The target is ribosomal large subunit pseudouridine synthase C from Treponema.

Target sequence: MSPLSLLFENDEILLVNKAAGVSVQGGAGISHPLDDELSAQLGYRVHLVHRLDKETAGILLVAKTAAAAARWSRLFSEGQVRKDYAAVCLGLPRAGGKDLRRGTLRGFVSAHGKELPAELRFEVERSAVVPLPPPAGNASGAGGGNGAGGVSGESAPDTVTLSLVHVTLGTGRMHQIRIQMAGAGAPLAADDQHGDFRLNKKIRRIGIKRLHLAAVRLTLPLDGAARSFSIPLPPHMQRTVDAWLPES

Starting minibinder sequence: MSRMIFYTDDPELRPLEDEAWELAIYLRKHRDDDGPRPREARREFAELAGEILAHLERNGLRGLAREIEGFFAFVDPESAARARELAERLL

All structures and binding outcomes described here are computed predictions, not measurements.

## Mutant 1: Gly50

What does p.Gly50Ala do in the binder's second helix?

Result: Predicted affinity falls, and the starting design remains the baseline. Neither residue makes lasting contact with the target. Elsewhere, binder Arg28 gains a salt bridge to target Glu115, so the contacts do not explain the decline.

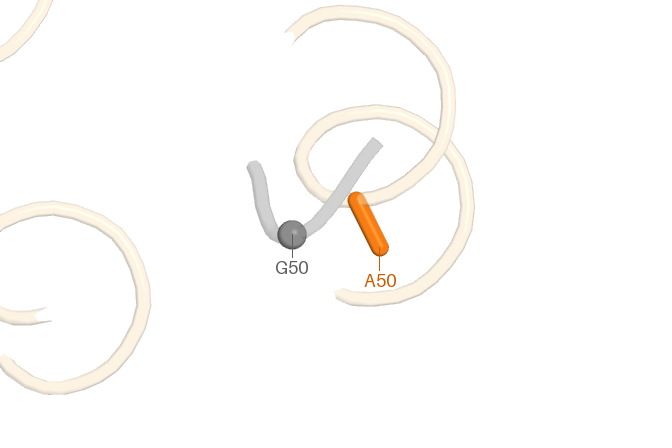
The p.Gly50Ala site, with no target residue near enough to draw; close-ups show old side chains in gray, new ones in orange and target residues in blue. Each close-up shows one of several predicted models, with close polar atoms joined by dashes; the discussion ignores those that don't recur across predictions.

## Mutant 2: Arg14 and Trp21

How does the binder fare with p.Arg14Ser/p.Trp21Asn in its first helix?

Result: The pair is predicted to be severely damaging and is dropped. In the baseline, binder Trp21 lies against target Arg106, Gly107, Phe108 and Pro117 and hydrogen-bonds to Glu119, while binder Arg14 has no stable contact. The mutant cannot be placed reliably on the target. Losing the broad indole ring is a plausible cause, though the swaps are not separated.

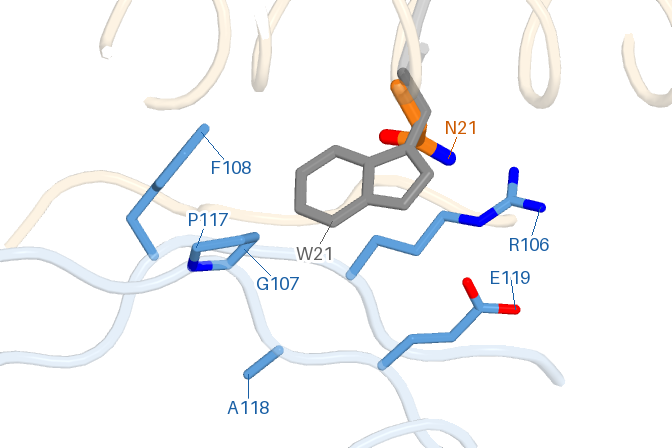
The p.Trp21Asn swap laid onto the baseline pose, with target Arg106, Gly107, Phe108, Pro117 and Glu119.

## Mutant 3: Arg3 and Trp21

What about p.Arg3Phe/p.Trp21Gln, in the binder's opening loop and first helix?

Result: By the model, this mutant is far less likely to bind, so the baseline stands. Binder Arg3 originally just grazes target Phe108 and Ile179, and the new pose is too uncertain to assign contacts. Glutamine can hydrogen-bond but lacks tryptophan's aromatic face, which may matter, although the loop swap could also contribute.

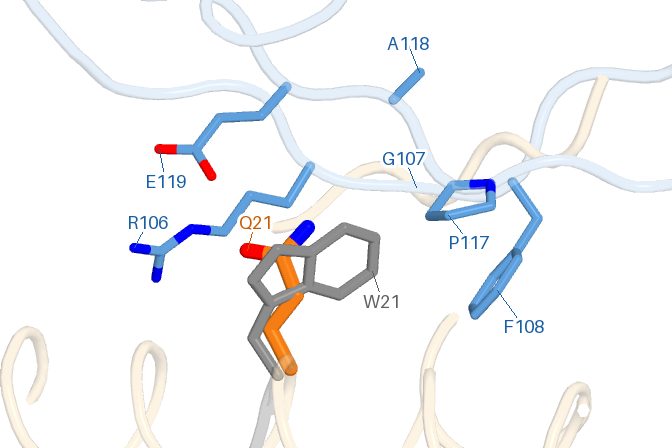
The p.Trp21Gln swap laid onto the baseline pose, with target Arg106, Gly107, Phe108, Pro117 and Glu119.

## Mutant 4: Ile5

What follows from p.Ile5Phe in the binder's first strand?

Result: The swap is predicted to be tolerated, with no gain, and is not kept. Side-chain packing moves from target Leu105 to Arg106, while the backbone hydrogen bond to Arg106 survives. Such main-chain pairing depends little on the side chain, which may explain the tolerance.

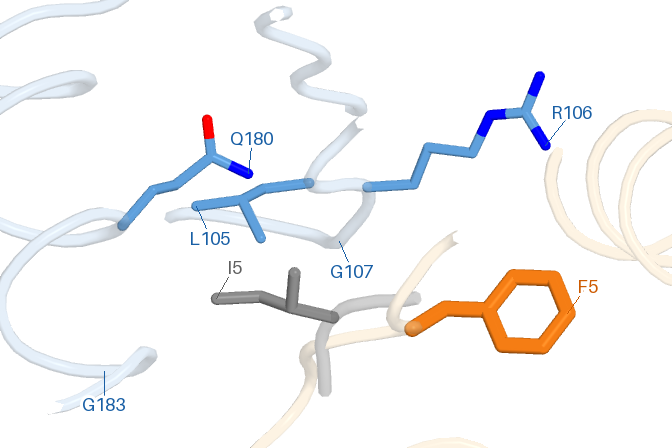
The p.Ile5Phe swap among target Leu105, Arg106, Gly107, Gln180 and Gly183.

## Mutant 5: Phe74

Does adding a hydroxyl with p.Phe74Tyr, in the binder's third helix, matter?

Result: Predicted affinity holds steady, and the baseline is unchanged. Both rings rest on target Phe108 and Glu115, and tyrosine adds a hydrogen bond to Glu115. Binder Arg28 gains a salt bridge to that glutamate, while binder Ala24 loses its packing with target Phe108. The new polar bonds may only repay the cost of displacing water.

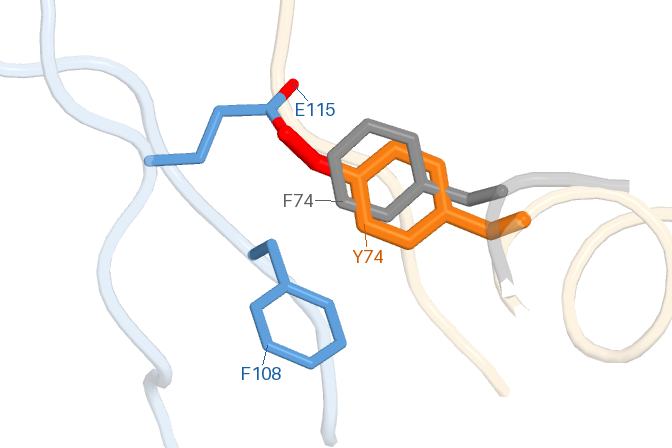
The p.Phe74Tyr swap beside target Phe108 and Glu115.

## Mutant 6: Trp21

What happens when p.Trp21Met puts a flexible, nonpolar side chain in the binder's first helix?

Result: Predicted affinity falls sharply, so tryptophan stays. Methionine still meets target Gly107, Phe108 and Pro117 but loses the Arg106 packing and the Glu119 hydrogen bond. A new salt bridge from binder Arg14 to target Glu119 and packing of binder Ile25 on target Phe108 do not compensate. This single swap isolates position 21 and suggests that the site needs the indole's breadth, its hydrogen-bond donor, or both.

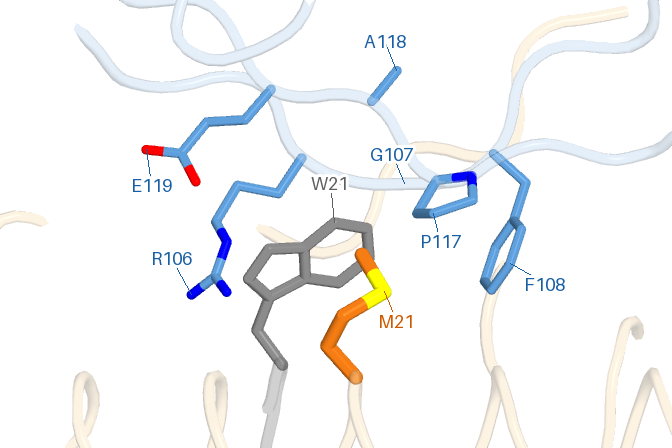
The p.Trp21Met swap with target Arg106, Gly107, Phe108, Pro117 and Glu119.

## Mutant 7: Phe6 and Leu61

What comes of p.Phe6Asp/p.Leu61Glu, which places acids in the binder's first strand and the loop before its third helix?

Result: The pair is predicted to be advantageous and becomes the baseline. Binder Phe6 lies against target Arg106, whereas Asp6 meets target Thr104. Binder Leu61 has no lasting contact, but Glu61 forms a salt bridge with target Lys98. The pose also shifts, and binder Arg3 now hydrogen-bonds to the backbone of target Arg94 and rests against Ala184. Acids plausibly suit this arginine- and lysine-rich stretch of the target, but neither swap can be credited alone.

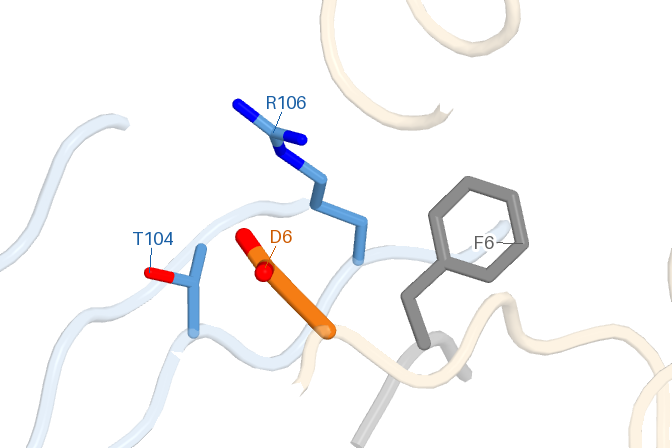
The p.Phe6Asp swap with target Thr104 and Arg106, the old binder laid onto the new pose.

## Mutant 8: Met4

How does the binder's first strand take p.Met4Leu?

Result: The model finds binding about as likely as before, and Met4 stays. In the shifted pose, binder position 4 makes the backbone hydrogen bond to target Arg106. Leucine preserves this bond and adds packing against the same arginine, apparently to little effect.

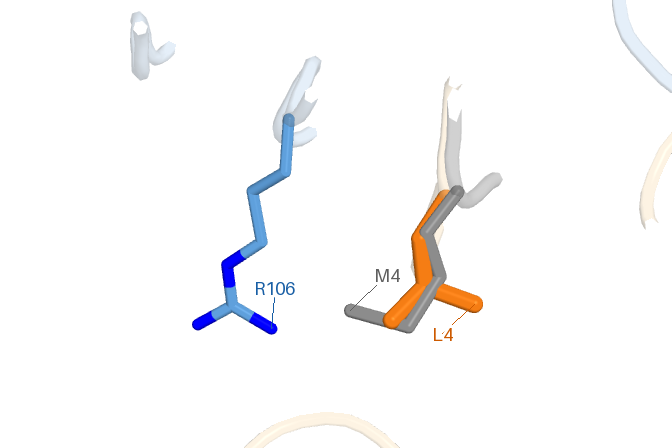
The p.Met4Leu swap next to target Arg106.

## Mutant 9: Ile5 and Ala24

What is the effect of p.Ile5Tyr/p.Ala24Thr, which enlarges side chains in the binder's first strand and first helix?

Result: The combination is predicted to be damaging and is set aside. Binder Ile5 packs against target Ala95, whereas Tyr5 only skims Ala95, Leu100 and Thr104. Binder Thr24 presses on target Phe108, which alanine merely brushes, and binder Phe74 loses its packing with target Glu115. Looser strand packing or crowding near Phe108 could be responsible.

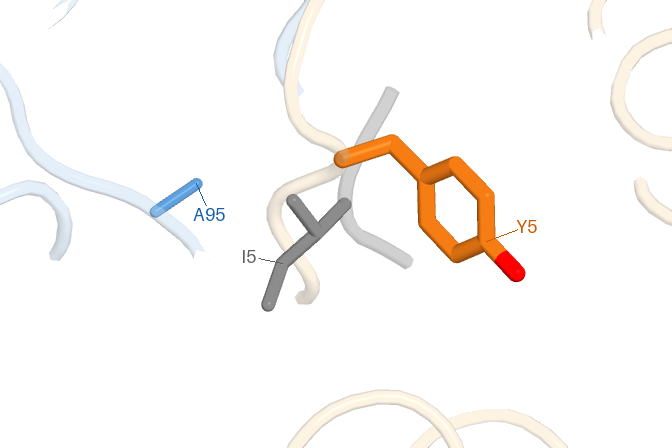
The p.Ile5Tyr swap near target Ala95.

## Mutant 10: Ala24

What does p.Ala24Val do by itself in the binder's first helix?

Result: This mutant is less likely to bind, by the model, so Ala24 remains. Valine makes fuller contact with target Phe108, but binder Arg3 loses its hold on target Arg94 and Ala184, and binder Ile5 its packing on target Ala95. A branched side chain here may act as a wedge that disturbs distant contacts, which would also fit the threonine in mutant 9.

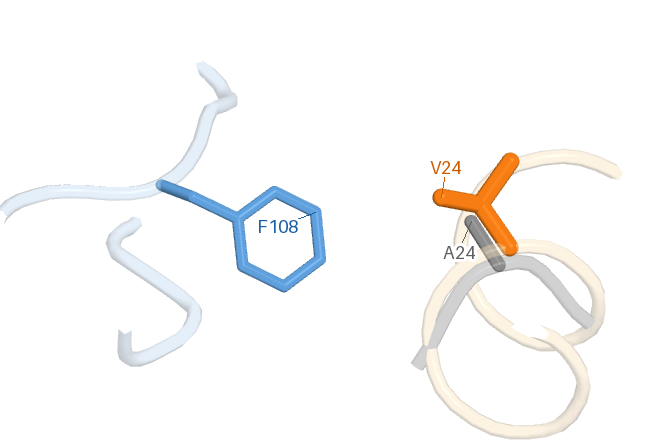
The p.Ala24Val swap beside target Phe108.

## Mutant 11: Met1

Does p.Met1Ser, at the binder's N-terminus, make a difference?

Result: Predicted affinity is essentially unchanged, and the swap is not adopted. Methionine has no persistent contact, and serine only brushes target Phe108 and Glu115, so neither seems to contribute much.

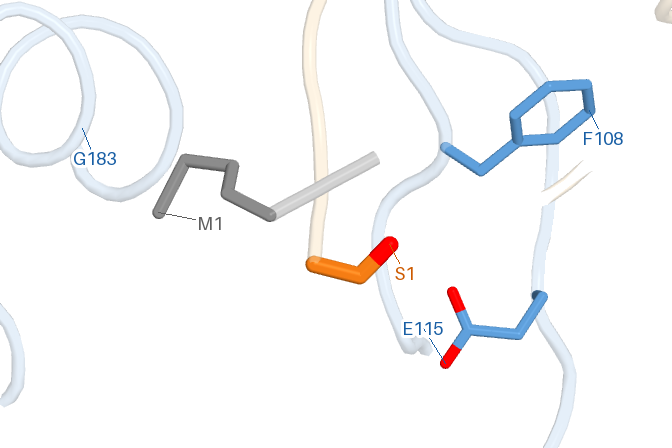
The p.Met1Ser swap with target Phe108, Glu115 and Gly183.

## Mutant 12: Leu64

How does p.Leu64Thr play out in the binder's third helix?

Result: Predicted affinity rises, making this the new baseline. Leucine sits against target Ala95 and Gly96, while the smaller threonine hardly reaches them, and binder Arg3 loses its packing on target Ala184. These losses do not explain the gain. One possibility is that a smaller, more polar residue fits more comfortably beside this target loop.

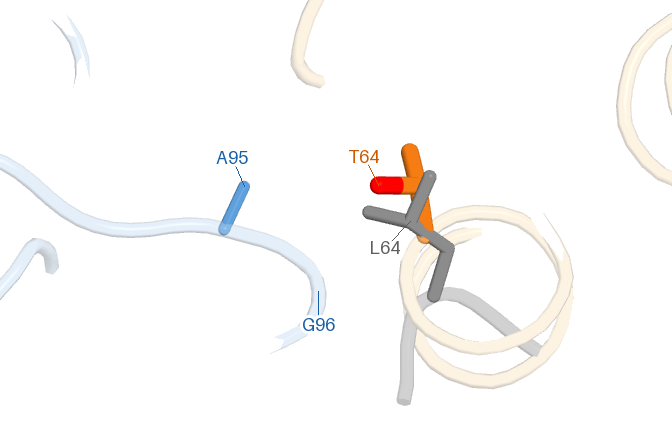
The p.Leu64Thr swap beside target Ala95 and Gly96.

## Mutant 13: Met1 revisited

With Thr64 in the binder, what does p.Met1Ser do?

Result: It is again predicted to be tolerated without benefit, and Met1 stays. Neither residue keeps up a contact with the target, consistent with a loose chain end.

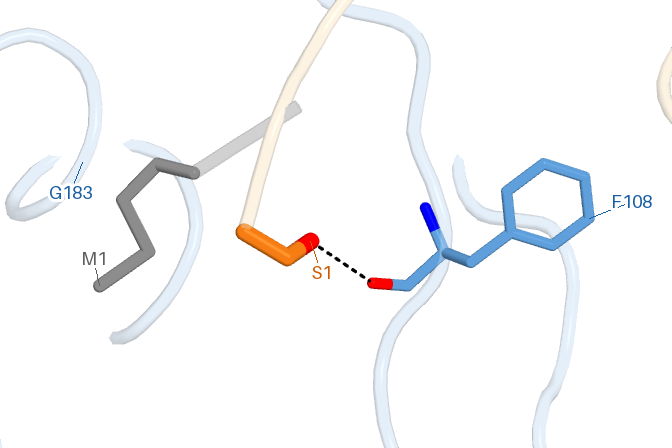
The p.Met1Ser swap with target Phe108 and Gly183.

## Mutant 14: Met4 and Glu17

What results from p.Met4Leu/p.Glu17Leu, in the binder's first strand and first helix?

Result: Predicted affinity stays level, and the pair is not carried forward. Binder Leu4 again keeps the backbone bond to target Arg106 and adds packing there. Binder position 17 only grazes that arginine, whether as glutamate or leucine. Binder Arg3 regains its packing on target Ala184, with no evident payoff.

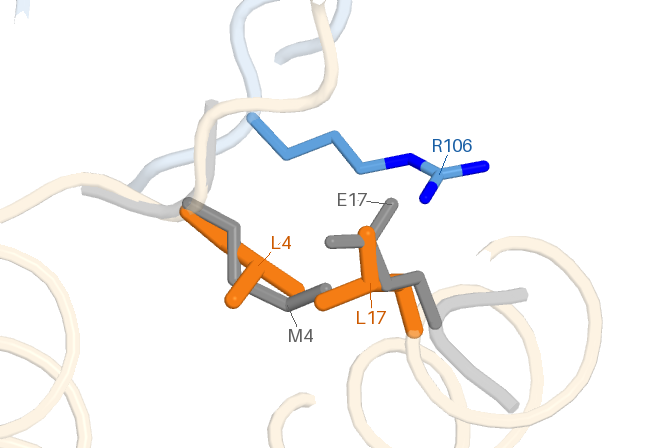
The p.Met4Leu/p.Glu17Leu swaps with target Arg106.

## Mutant 15: Met1 and Glu17

How does the binder respond to the combination p.Met1Ser/p.Glu17Leu?

Result: Binding becomes far less likely, by the model, and the pair is discarded. Binder position 1 still has no stable contact, and position 17 still just skims target Arg106. Elsewhere, binder Ile5 and Tyr7 both lose packing on target Leu100, Tyr7 also loses target Ala95, and binder Asp6 gains packing on target Thr104.

Loosening that nonpolar cluster may account for the drop, though the local contacts do not show why it loosens. Each swap appears in a tolerated mutant (13 or 14), so tolerance in one setting need not transfer to another.

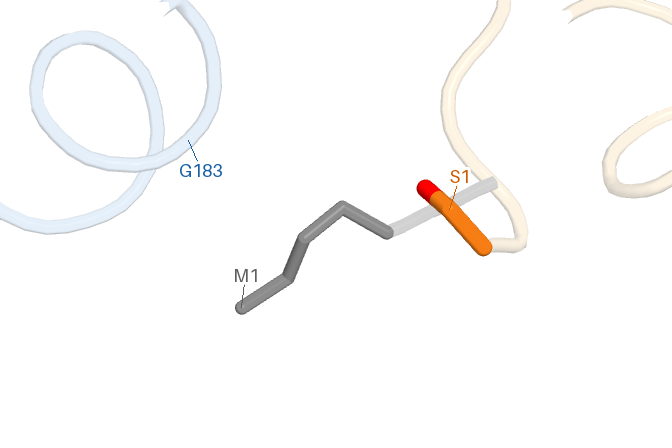
The p.Met1Ser swap near target Gly183.

## Mutant 16: Arg3

What happens when p.Arg3Leu removes a charge from the binder's opening loop?

Result: The swap is predicted to be tolerated but no better, so Arg3 stays. Arginine's hydrogen bond to the backbone of target Arg94 gives way to leucine packing on Gly183 and Ala184 in a target helix. Binder Ile5 also loses its packing on target Leu100, and the gains and losses may cancel.

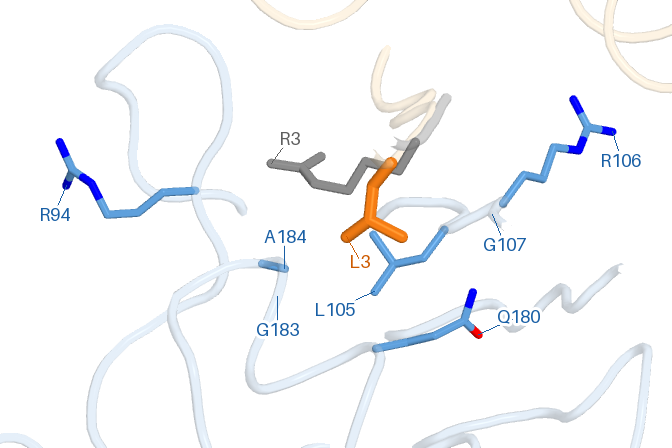
The p.Arg3Leu swap among target residues including Arg94, Gly183 and Ala184.

## Mutant 17: Phe74 revisited

How does the binder's p.Phe74Tyr swap fare on the current baseline?

Result: The model rates binding about equally likely, and Phe74 is retained. As in mutant 5, tyrosine keeps the packing on target Phe108 and Glu115 and adds a hydrogen bond to Glu115. The hydroxyl seems dispensable in both settings.

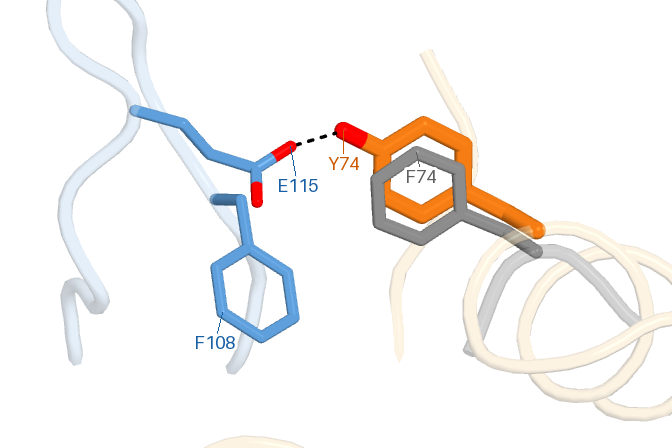
The p.Phe74Tyr swap with target Phe108 and Glu115.

## What the predictions favor

The best design carries p.Phe6Asp/p.Leu61Glu/p.Leu64Thr. By the model, it is far more likely to bind than the starting design, and its interface is predicted with confidence.

Final sequence: MSRMIDYTDDPELRPLEDEAWELAIYLRKHRDDDGPRPREARREFAELAGEILAHLERNGERGTAREIEGFFAFVDPESAARARELAERLL

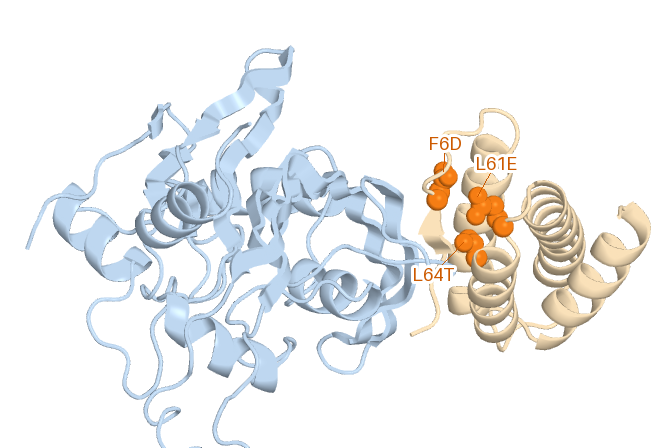
The whole final complex, with the target in pale blue, the binder in pale orange and the side chains that differ from the start as orange spheres.

Most clearly, the predictions favor tryptophan at binder position 21, spanning target Arg106, Gly107, Phe108 and Pro117 and hydrogen-bonding to Glu119. Binder Arg28, Phe71 and Phe74 also gather around target Phe108, and binder Ile25 covers target Pro117. Position 74 accepts phenylalanine or tyrosine, while position 24 fares best as a small alanine.

Along the binder's strand, Met4 and Asp6 make backbone hydrogen bonds to target Arg106 and Thr104, respectively, and position 4 also accepts leucine. Binder Ile5 and Tyr7 supply nonpolar packing against target Ala95 and Leu100. Binder Glu67 hydrogen-bonds to the backbone of target Gly96, and beside that loop threonine is favored over leucine at binder position 64.

The favored design also matches charges. Binder Asp9, Asp18 and Glu61 pair with target Arg102, Arg106 and Lys98, respectively, and binder Arg28 and Arg31 pair with target Glu115, although none of these positions is swapped alone.

The predictions argue against replacing binder Trp21, putting a branched side chain at position 24, or combining Ser1 with Leu17. They also give no reason to pursue extra contacts for their own sake, since a new hydrogen bond can leave predicted affinity flat, and tighter packing at one spot can come with losses elsewhere.